How does a small antibody domain hold a surface that is oily in one place and polar in the next? This site on a DUF6968 domain-containing protein from Pseudoalteromonas combines hydrophobic helix side chains, a strand edge, and loops bearing acidic residues and exposed backbone. A binder must cover the nonpolar parts while finding partners for the polar groups it takes out of water.

The target sequence is: MNELAPISNIFSTLIASREFELFNCTGTEKVTVEIGTPVNDVETVSGYDWRCPIKIIIGSKIINDRACGVDSFQALSIAMNQLIKLRLETIAQEKEATIRLYSEEYDFEL

The starting binder, a nanobody, is: QVQLQESGGGLVQPGGSLRLSCAASGTFIRFSPMGWYRQAPGKERELVASIRTDGRTKYAESVEGRFTISRDNVKNTLYLQMNSLKPEDTAMYYCRDQGTDSWGQGTQVTVSS

Backbone model:
Amino acid sequence: MNELAPISNIFSTLIASREFELFNCTGTEKVTVEIGTPVNDVETVSGYDWRCPIKIIIGSKIINDRACGVDSFQALSIAMNQLIKLRLETIAQEKEATIRLYSEEYDFEL
Amino acid sequence: QVQLQESGGGLVQPGGSLRLSCAASGTFIRFSPMGWYRQAPGKERELVASIRTDGRTKYAESVEGRFTISRDNVKNTLYLQMNSLKPEDTAMYYCRDQGTDSWGQGTQVTVSS
Repeated sequence: MNELAPISNIFSTLIASREFELFNCTGTEKVTVEIGTPVNDVETVSGYDWRCPIKIIIGSKIINDRACGVDSFQALSIAMNQLIKLRLETIAQEKEATIRLYSEEYDFEL
Repeated sequence: QVQLQESGGGLVQPGGSLRLSCAASGTFIRFSPMGWYRQAPGKERELVASIRTDGRTKYAESVEGRFTISRDNVKNTLYLQMNSLKPEDTAMYYCRDQGTDSWGQGTQVTVSS
């Protein structure tokens, strides 16, 4: 079997976005999370799987990422329910910040 | 920064077994299709086993029934259980995260009497 192709990081058409705030002792920073349309371009041995691209925007910094799934529903679900949570929590920990949504402290577990 | 570290290679007699591990950091392997590749001297690197995000697996014909790919999402670690090893399995084995296009440095497996 040959090497499977690298997975694209190209962001697709925007379908949803949400703005969070990171609060710490240095102030408030806005974080925008964007979700793109799932794309069927993840090479597998027997065909193609789906990726759901996300984009996280913090000031001038842009982080592109994706979740993968066997269909578009699974890729989207994993991106929304797992990937975004873990990425935002990691960023907040690095900045010693709490995550707020609509000016309220946000807990992904609720 | 994504890092993949393989371990568990070594010298083994024909018919023996080895378990390779690939510890990942800087990424979560649960969100990416993962694979084990191998390269024998003078040959092209080939896909040995792949695991999709839903856990479905595929194997090269030469190893099917003998090798098992698996992962532990809690430990963020990918595994390759290799049973009934043959001299033709001798190669450098590489872990790959397809989502980040990241490779480990490899672990040598040598099957010799």

Numbering runs sequentially along each chain, with no antibody scheme. Every structure and binding outcome here is computed rather than measured. Each variant is built on, and compared with, the current lead, which is initially the starting design.

What comes of swapping Y to L at position 59 in CDR2 and R to Q at position 96 in CDR3? The pair is predicted to be harmful. Binder Y59 only brushes target M1, and leucine keeps no lasting contact. Binder R96 hydrogen-bonds to the backbone of target L4, which the shorter glutamine merely grazes. Losing that bond is a plausible cause, though the swaps are not separated.

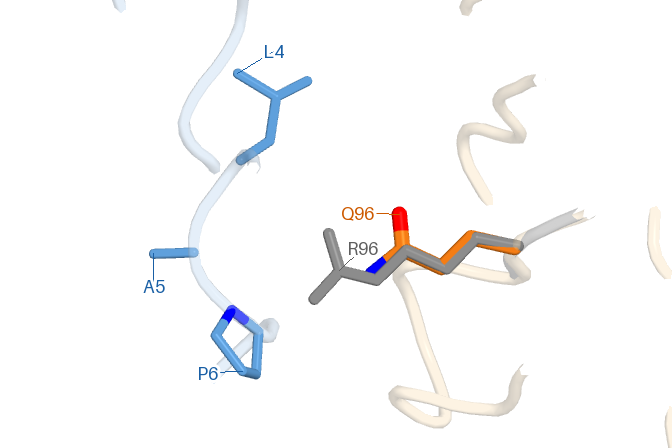
R to Q at position 96 near target L4, A5 and P6, with the old side chain gray, the new one orange and target residues blue. These views use one predicted model apiece and draw its polar contacts as dashes; the discussion ignores those that don't recur across predictions.

How does G to T at position 99 in CDR3 fare? It is predicted to be very harmful. Binder G99 lies lightly against target I7, N9 and R66, and with threonine the model cannot place the binder reliably. The loop may need glycine's small size or backbone freedom.

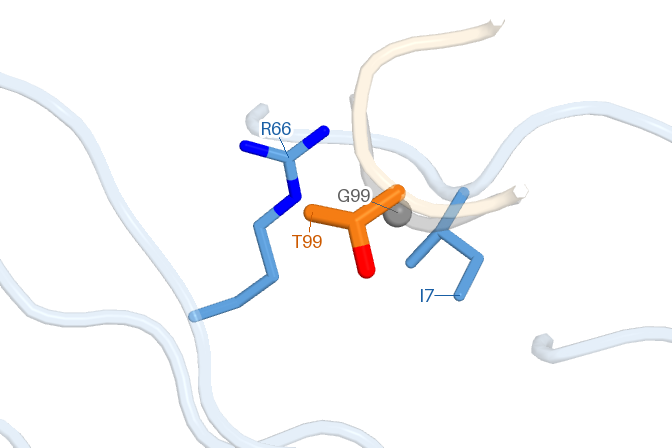
G to T at position 99, beside target I7 and R66.

What about D to E at position 101 in CDR3? The prediction is that it does harm. Both acids rest against target P6, but the salt bridge from binder R45 to target E3 disappears. The longer side chain may shift the binder enough to disturb that pairing.

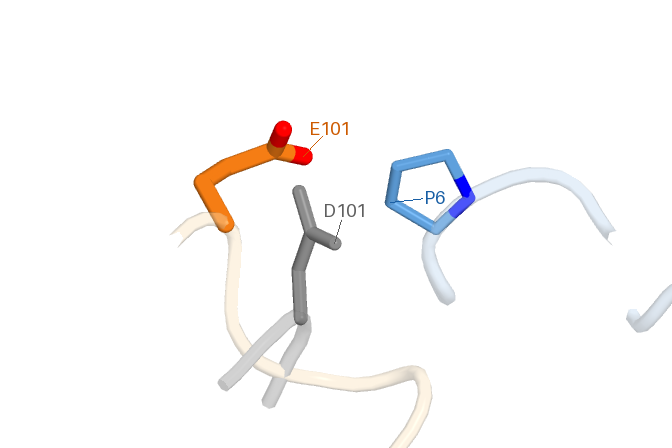
D to E at position 101 beside target P6, with the old binder laid onto the new pose.

How does CDR3 take Q to L at position 98? The swap is predicted to be severely harmful, leaving no dependable binding arrangement. Binder Q98 lies against target L4 and I7 while hydrogen-bonding to the backbone of A5 and E43. Leucine offers nonpolar surface but presumably leaves those backbone groups unpartnered.

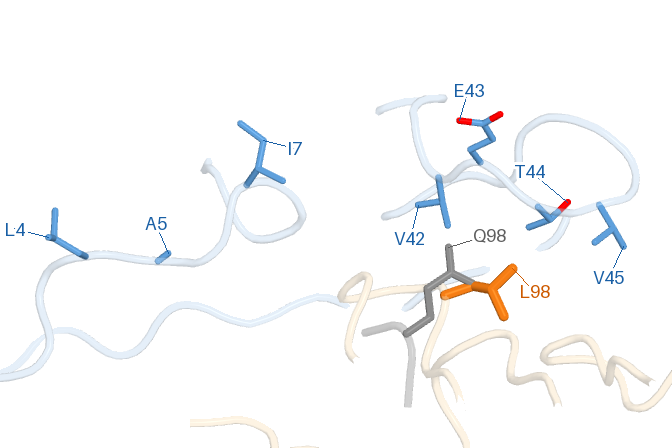
Q to L at position 98, among target L4, A5, I7 and V42 to V45.

What happens with D to G at position 54 in CDR2 plus D to V at position 101? Together they are predicted to be very harmful, and the complex becomes uncertain. In the current lead, binder D54 meets target V70 and binder D101 meets target P6. One swap removes a side chain and the other makes a polar position oily; either could be responsible.

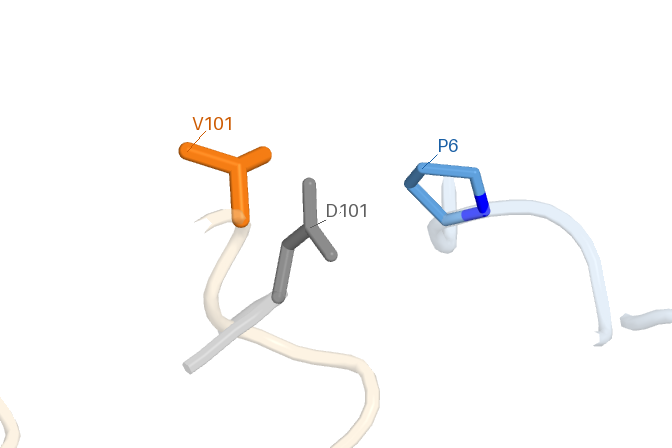
D to V at position 101 beside target P6, with the variant laid onto the earlier design's pose.

Where do F to Y at position 28 in CDR1 and K to L at position 58 in CDR2 leave the design? This variant is predicted to be harmful. Binder Y28 keeps the contact with target L86 and adds a hydrogen bond to T90, while binder L58 still meets target V45. Elsewhere, binder L47 comes away from target L4. The added bond does not ensure a gain, and neither swap can be singled out.

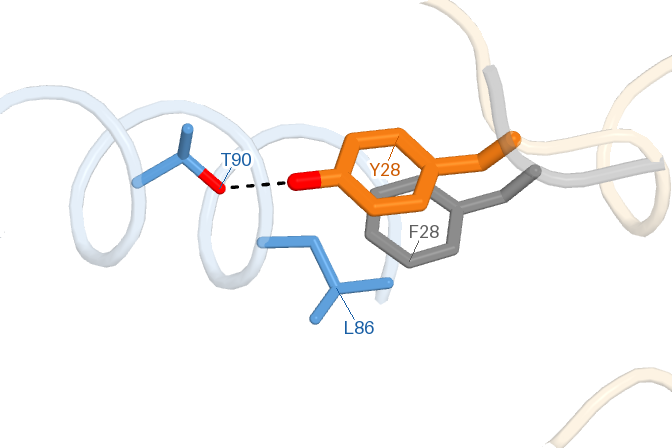
F to Y at position 28, beside target L86 and T90.

And Q to D at position 98? Great harm is predicted, with no credible placement of the binder. Aspartate is shorter than glutamine and cannot donate hydrogen bonds as its amide does. Taken with the leucine result, this suggests that the backbone of target A5 and E43 needs a donor with enough reach.

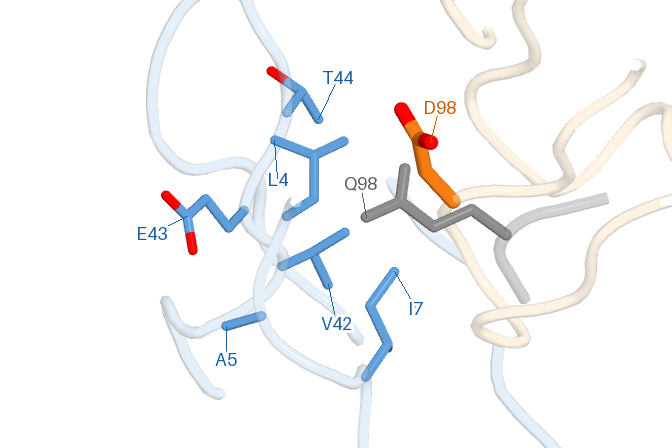
Q to D at position 98, among target L4, A5, I7 and V42 to T44.

What does F to Y at position 31 in CDR1 do? It is predicted to be highly harmful. Binder F31 nestles among target I78, Q82, L83 and L86, and its backbone bonds to that of C68. With tyrosine the model settles on no convincing complex, perhaps because this largely oily patch offers neither room nor a partner for a hydroxyl.

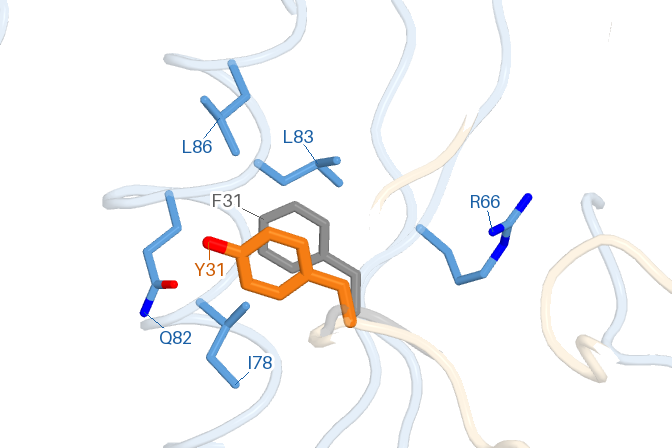
F to Y at position 31 near target R66, I78, Q82, L83 and L86, with the variant laid onto the earlier design's pose.

How about R to Y at position 30 in CDR1? This swap is predicted to be harmful. Binder R30 hydrogen-bonds to target Q82, and tyrosine does the same while also lying against it. These contacts do not explain the decline.

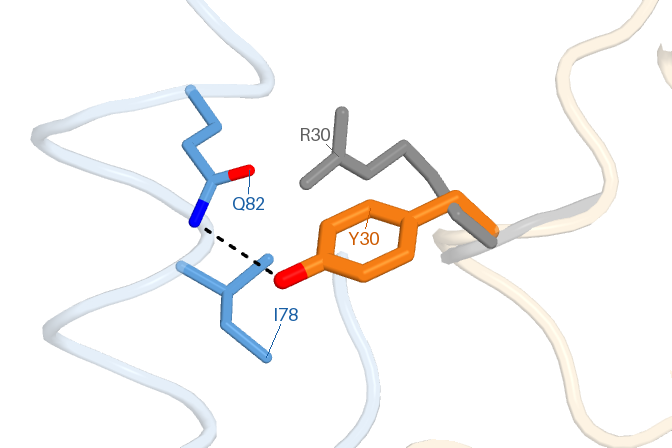
R to Y at position 30, near target I78 and Q82.

What follows from R to G at position 30 with R to M at position 96? The combination is predicted to be very harmful and yields no trustworthy complex. Neither new side chain can supply the arginines' hydrogen bonds, to target Q82 and the L4 backbone respectively. Glycine may also loosen CDR1, but the individual effects are unknown.

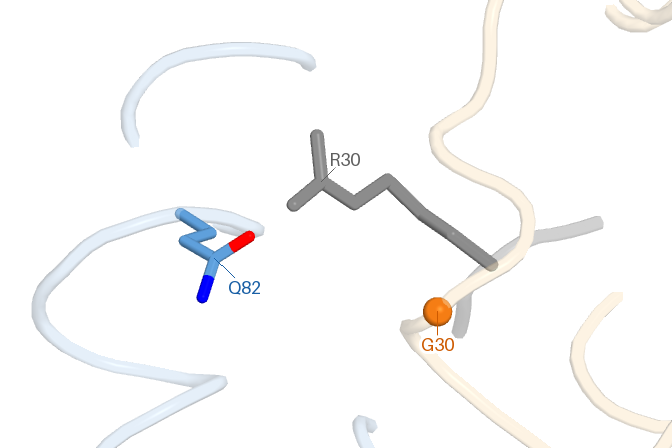
R to G at position 30, beside target Q82.

How do R to K at position 52 in CDR2 and G to A at position 99 perform? They are predicted to be strongly harmful, leaving the binder's position unresolved. Binder R52 forms a salt bridge with target D49, and lysine keeps the charge but changes its reach and shape. Alanine could crowd target I7, N9 or R66, as threonine may have. Either change might account for the result.

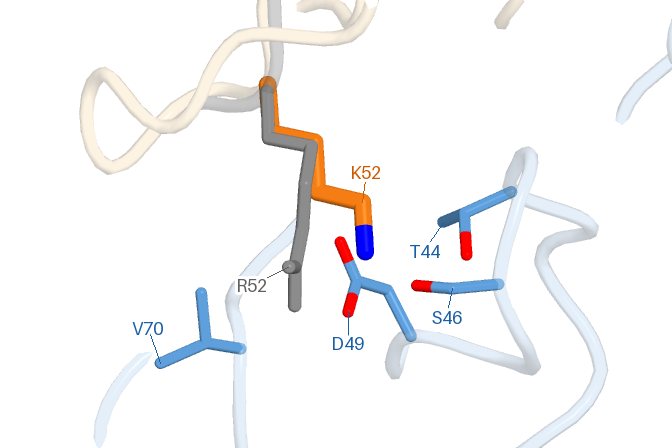
R to K at position 52 near target T44, S46, D49 and V70, with the variant laid onto the earlier design's pose.

What is the effect of F to M at position 28? It is predicted to be very harmful, with no reliable fit. Binder F28 leans on target L86. Methionine is also hydrophobic, so the loss suggests that a flat, rigid ring matters here.

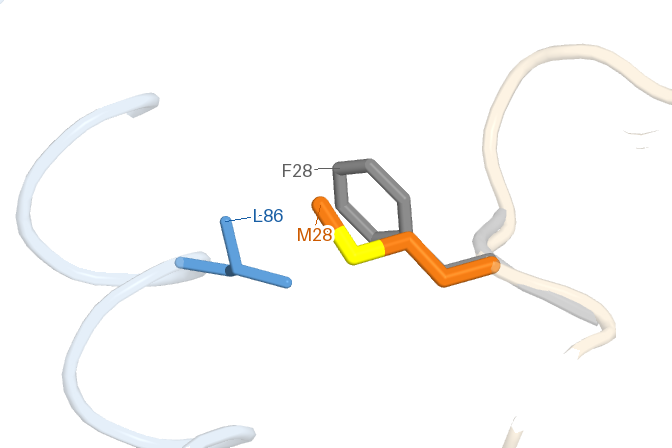
F to M at position 28 beside target L86, with the variant laid onto the earlier design's pose.

What does T to A at position 53 in CDR2 bring? The swap is predicted to be helpful, and this variant becomes the current lead. Alanine gives up threonine's hydrogen bond to the backbone of target C68 but stays against that residue. Meanwhile, binder F28 reaches target R87, binder F31 gains a backbone hydrogen bond to target R66, and binder R52 meets target T44. A smaller side chain may let the surrounding loops settle more closely.

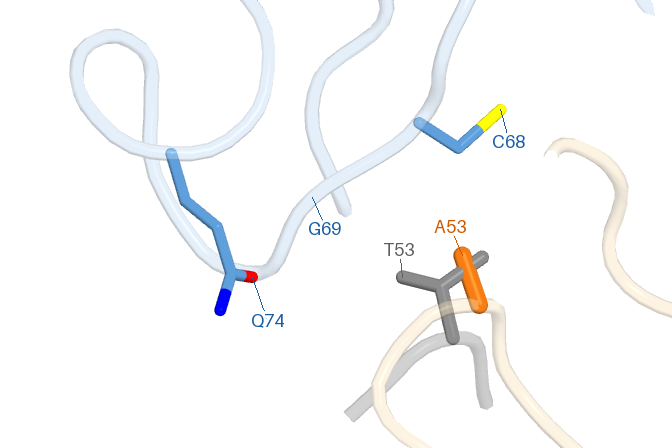
T to A at position 53, near target C68, G69 and Q74.

With A53 carried forward, what about R to L at position 52 and D to N at position 101? The pair is predicted to be very harmful, and no clear binding mode emerges. Leucine cannot replace binder R52's salt bridge to target D49, while asparagine removes a charge beside target P6. The lost bridge is the likelier cause, though it is not isolated.

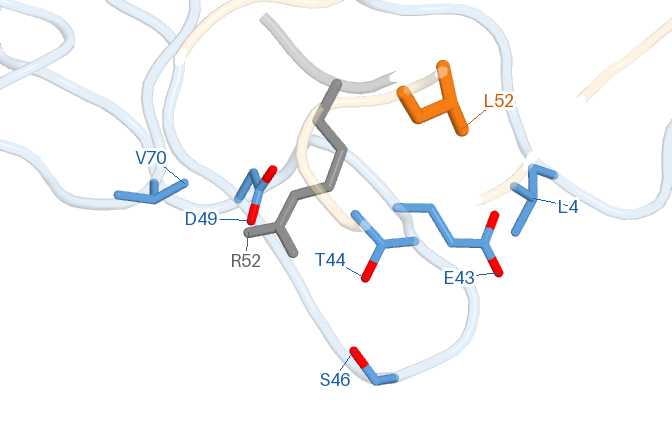
R to L at position 52, near target L4, E43, T44, S46, D49 and V70.

How does R to Q at position 30 work alongside D to N at position 101? This pairing is predicted to be helpful, and both swaps enter the current lead. Binder Q30 loses the hydrogen bond to target Q82 and only skims Q82 and L86, while binder N101 stays against target P6. The contacts do not explain the gain, and neither swap can take sole credit. Still, N101 is evidently acceptable here, which points toward L52 as the previous variant's problem.

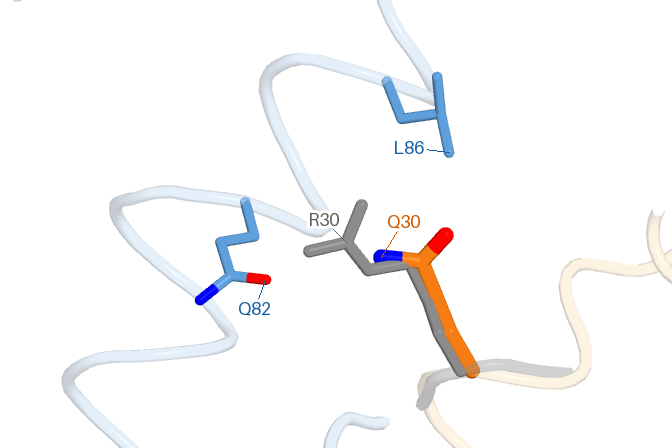
R to Q at position 30, near target Q82 and L86.

What results from F to Y at position 28 with S to E at position 50 in CDR2? They are predicted to be harmless but bring no clear gain, so the current lead stands. Binder Y28 keeps target L86 and R87 and again bonds to T90. Where binder S50 just brushes target V45, glutamate lies against T44 and V45 and bonds to the V45 backbone. The cost of taking polar groups out of water may offset these bonds.

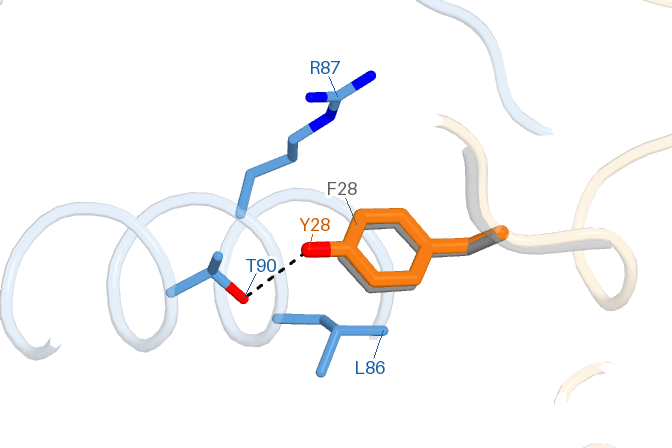
F to Y at position 28, beside target L86, R87 and T90.

And D to F at position 54? Harm is the predicted result. The ring trades aspartate's contact with target V70 for Q74 and I78, and binder A53 loses touch with target C68. Its bulk may pull CDR2 away from the strand.

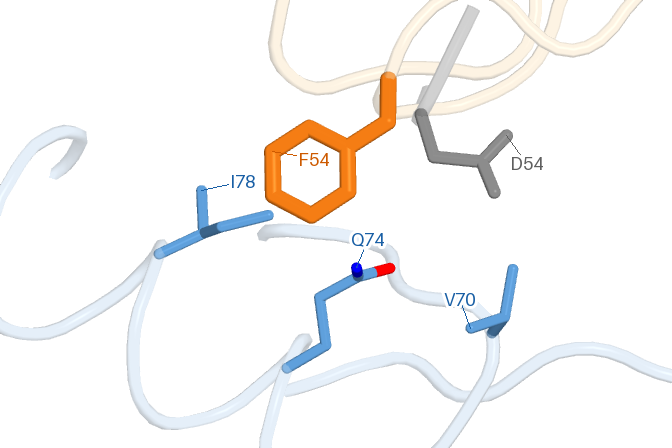
D to F at position 54, near target V70, Q74 and I78.

What does S to N at position 32 in CDR1 change? It is predicted to be harmless, with essentially no effect, and is not kept. Asparagine turns serine's glancing contact with target R66 into a hydrogen bond, and binder F31 gains contact with target A67. The new bond may simply replace one to water.

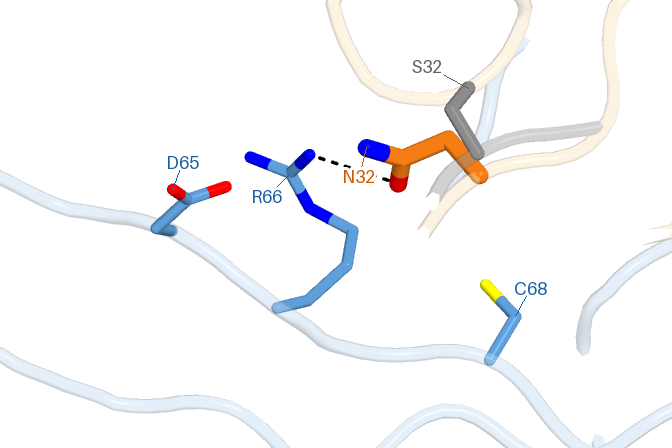
S to N at position 32, near target D65, R66 and C68.

The best design overall carries T to A at position 53, R to Q at position 30 and D to N at position 101. It is predicted to be much better than the start, with moderate confidence in its modelled interface.

Its sequence is: QVQLQESGGGLVQPGGSLRLSCAASGTFIQFSPMGWYRQAPGKERELVASIRADGRTKYAESVEGRFTISRDNVKNTLYLQMNSLKPEDTAMYYCRDQGTNSWGQGTQVTVSS

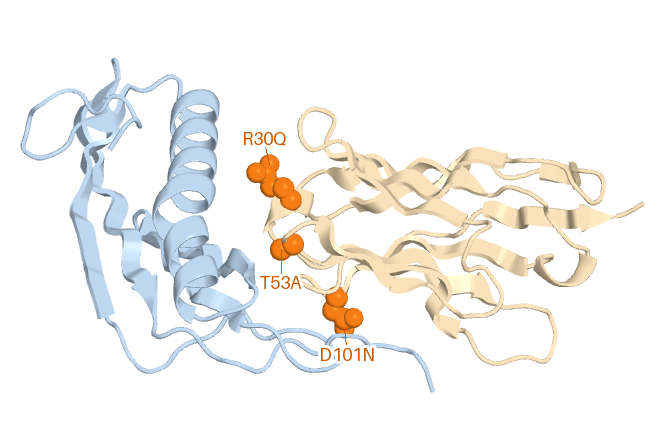
The whole final complex, with the target pale blue, the binder pale orange and side chains that differ from the start as orange spheres.

What, then, does this target want? Against its helix around L83 and L86, the predictions favor aromatic rings: phenylalanine at binder position 31, and phenylalanine or possibly tyrosine at 28. Against its loops, they favor glutamine at binder position 98 to bond with exposed backbone, beside a glycine at 99. Binder R52, paired with target D49, and R96, bonded to the target L4 backbone, look worth keeping, although both were changed only alongside other swaps. The modelled interface also uses the framework, with binder Y37, R45, L47 and W103 gathered around target E3 and L4.

Near target C68, the predictions favor a small alanine at binder position 53, and at the edges they favor the neutral amides Q30 and N101 together. They argue against a hydroxyl on the ring at 31, methionine at 28, leucine or aspartate at 98, extra bulk at 54 or 99, tyrosine at 30 and glutamate at 101. Added hydrogen bonds do not reliably improve predicted binding here, so each swap is best judged by how the whole interface fits.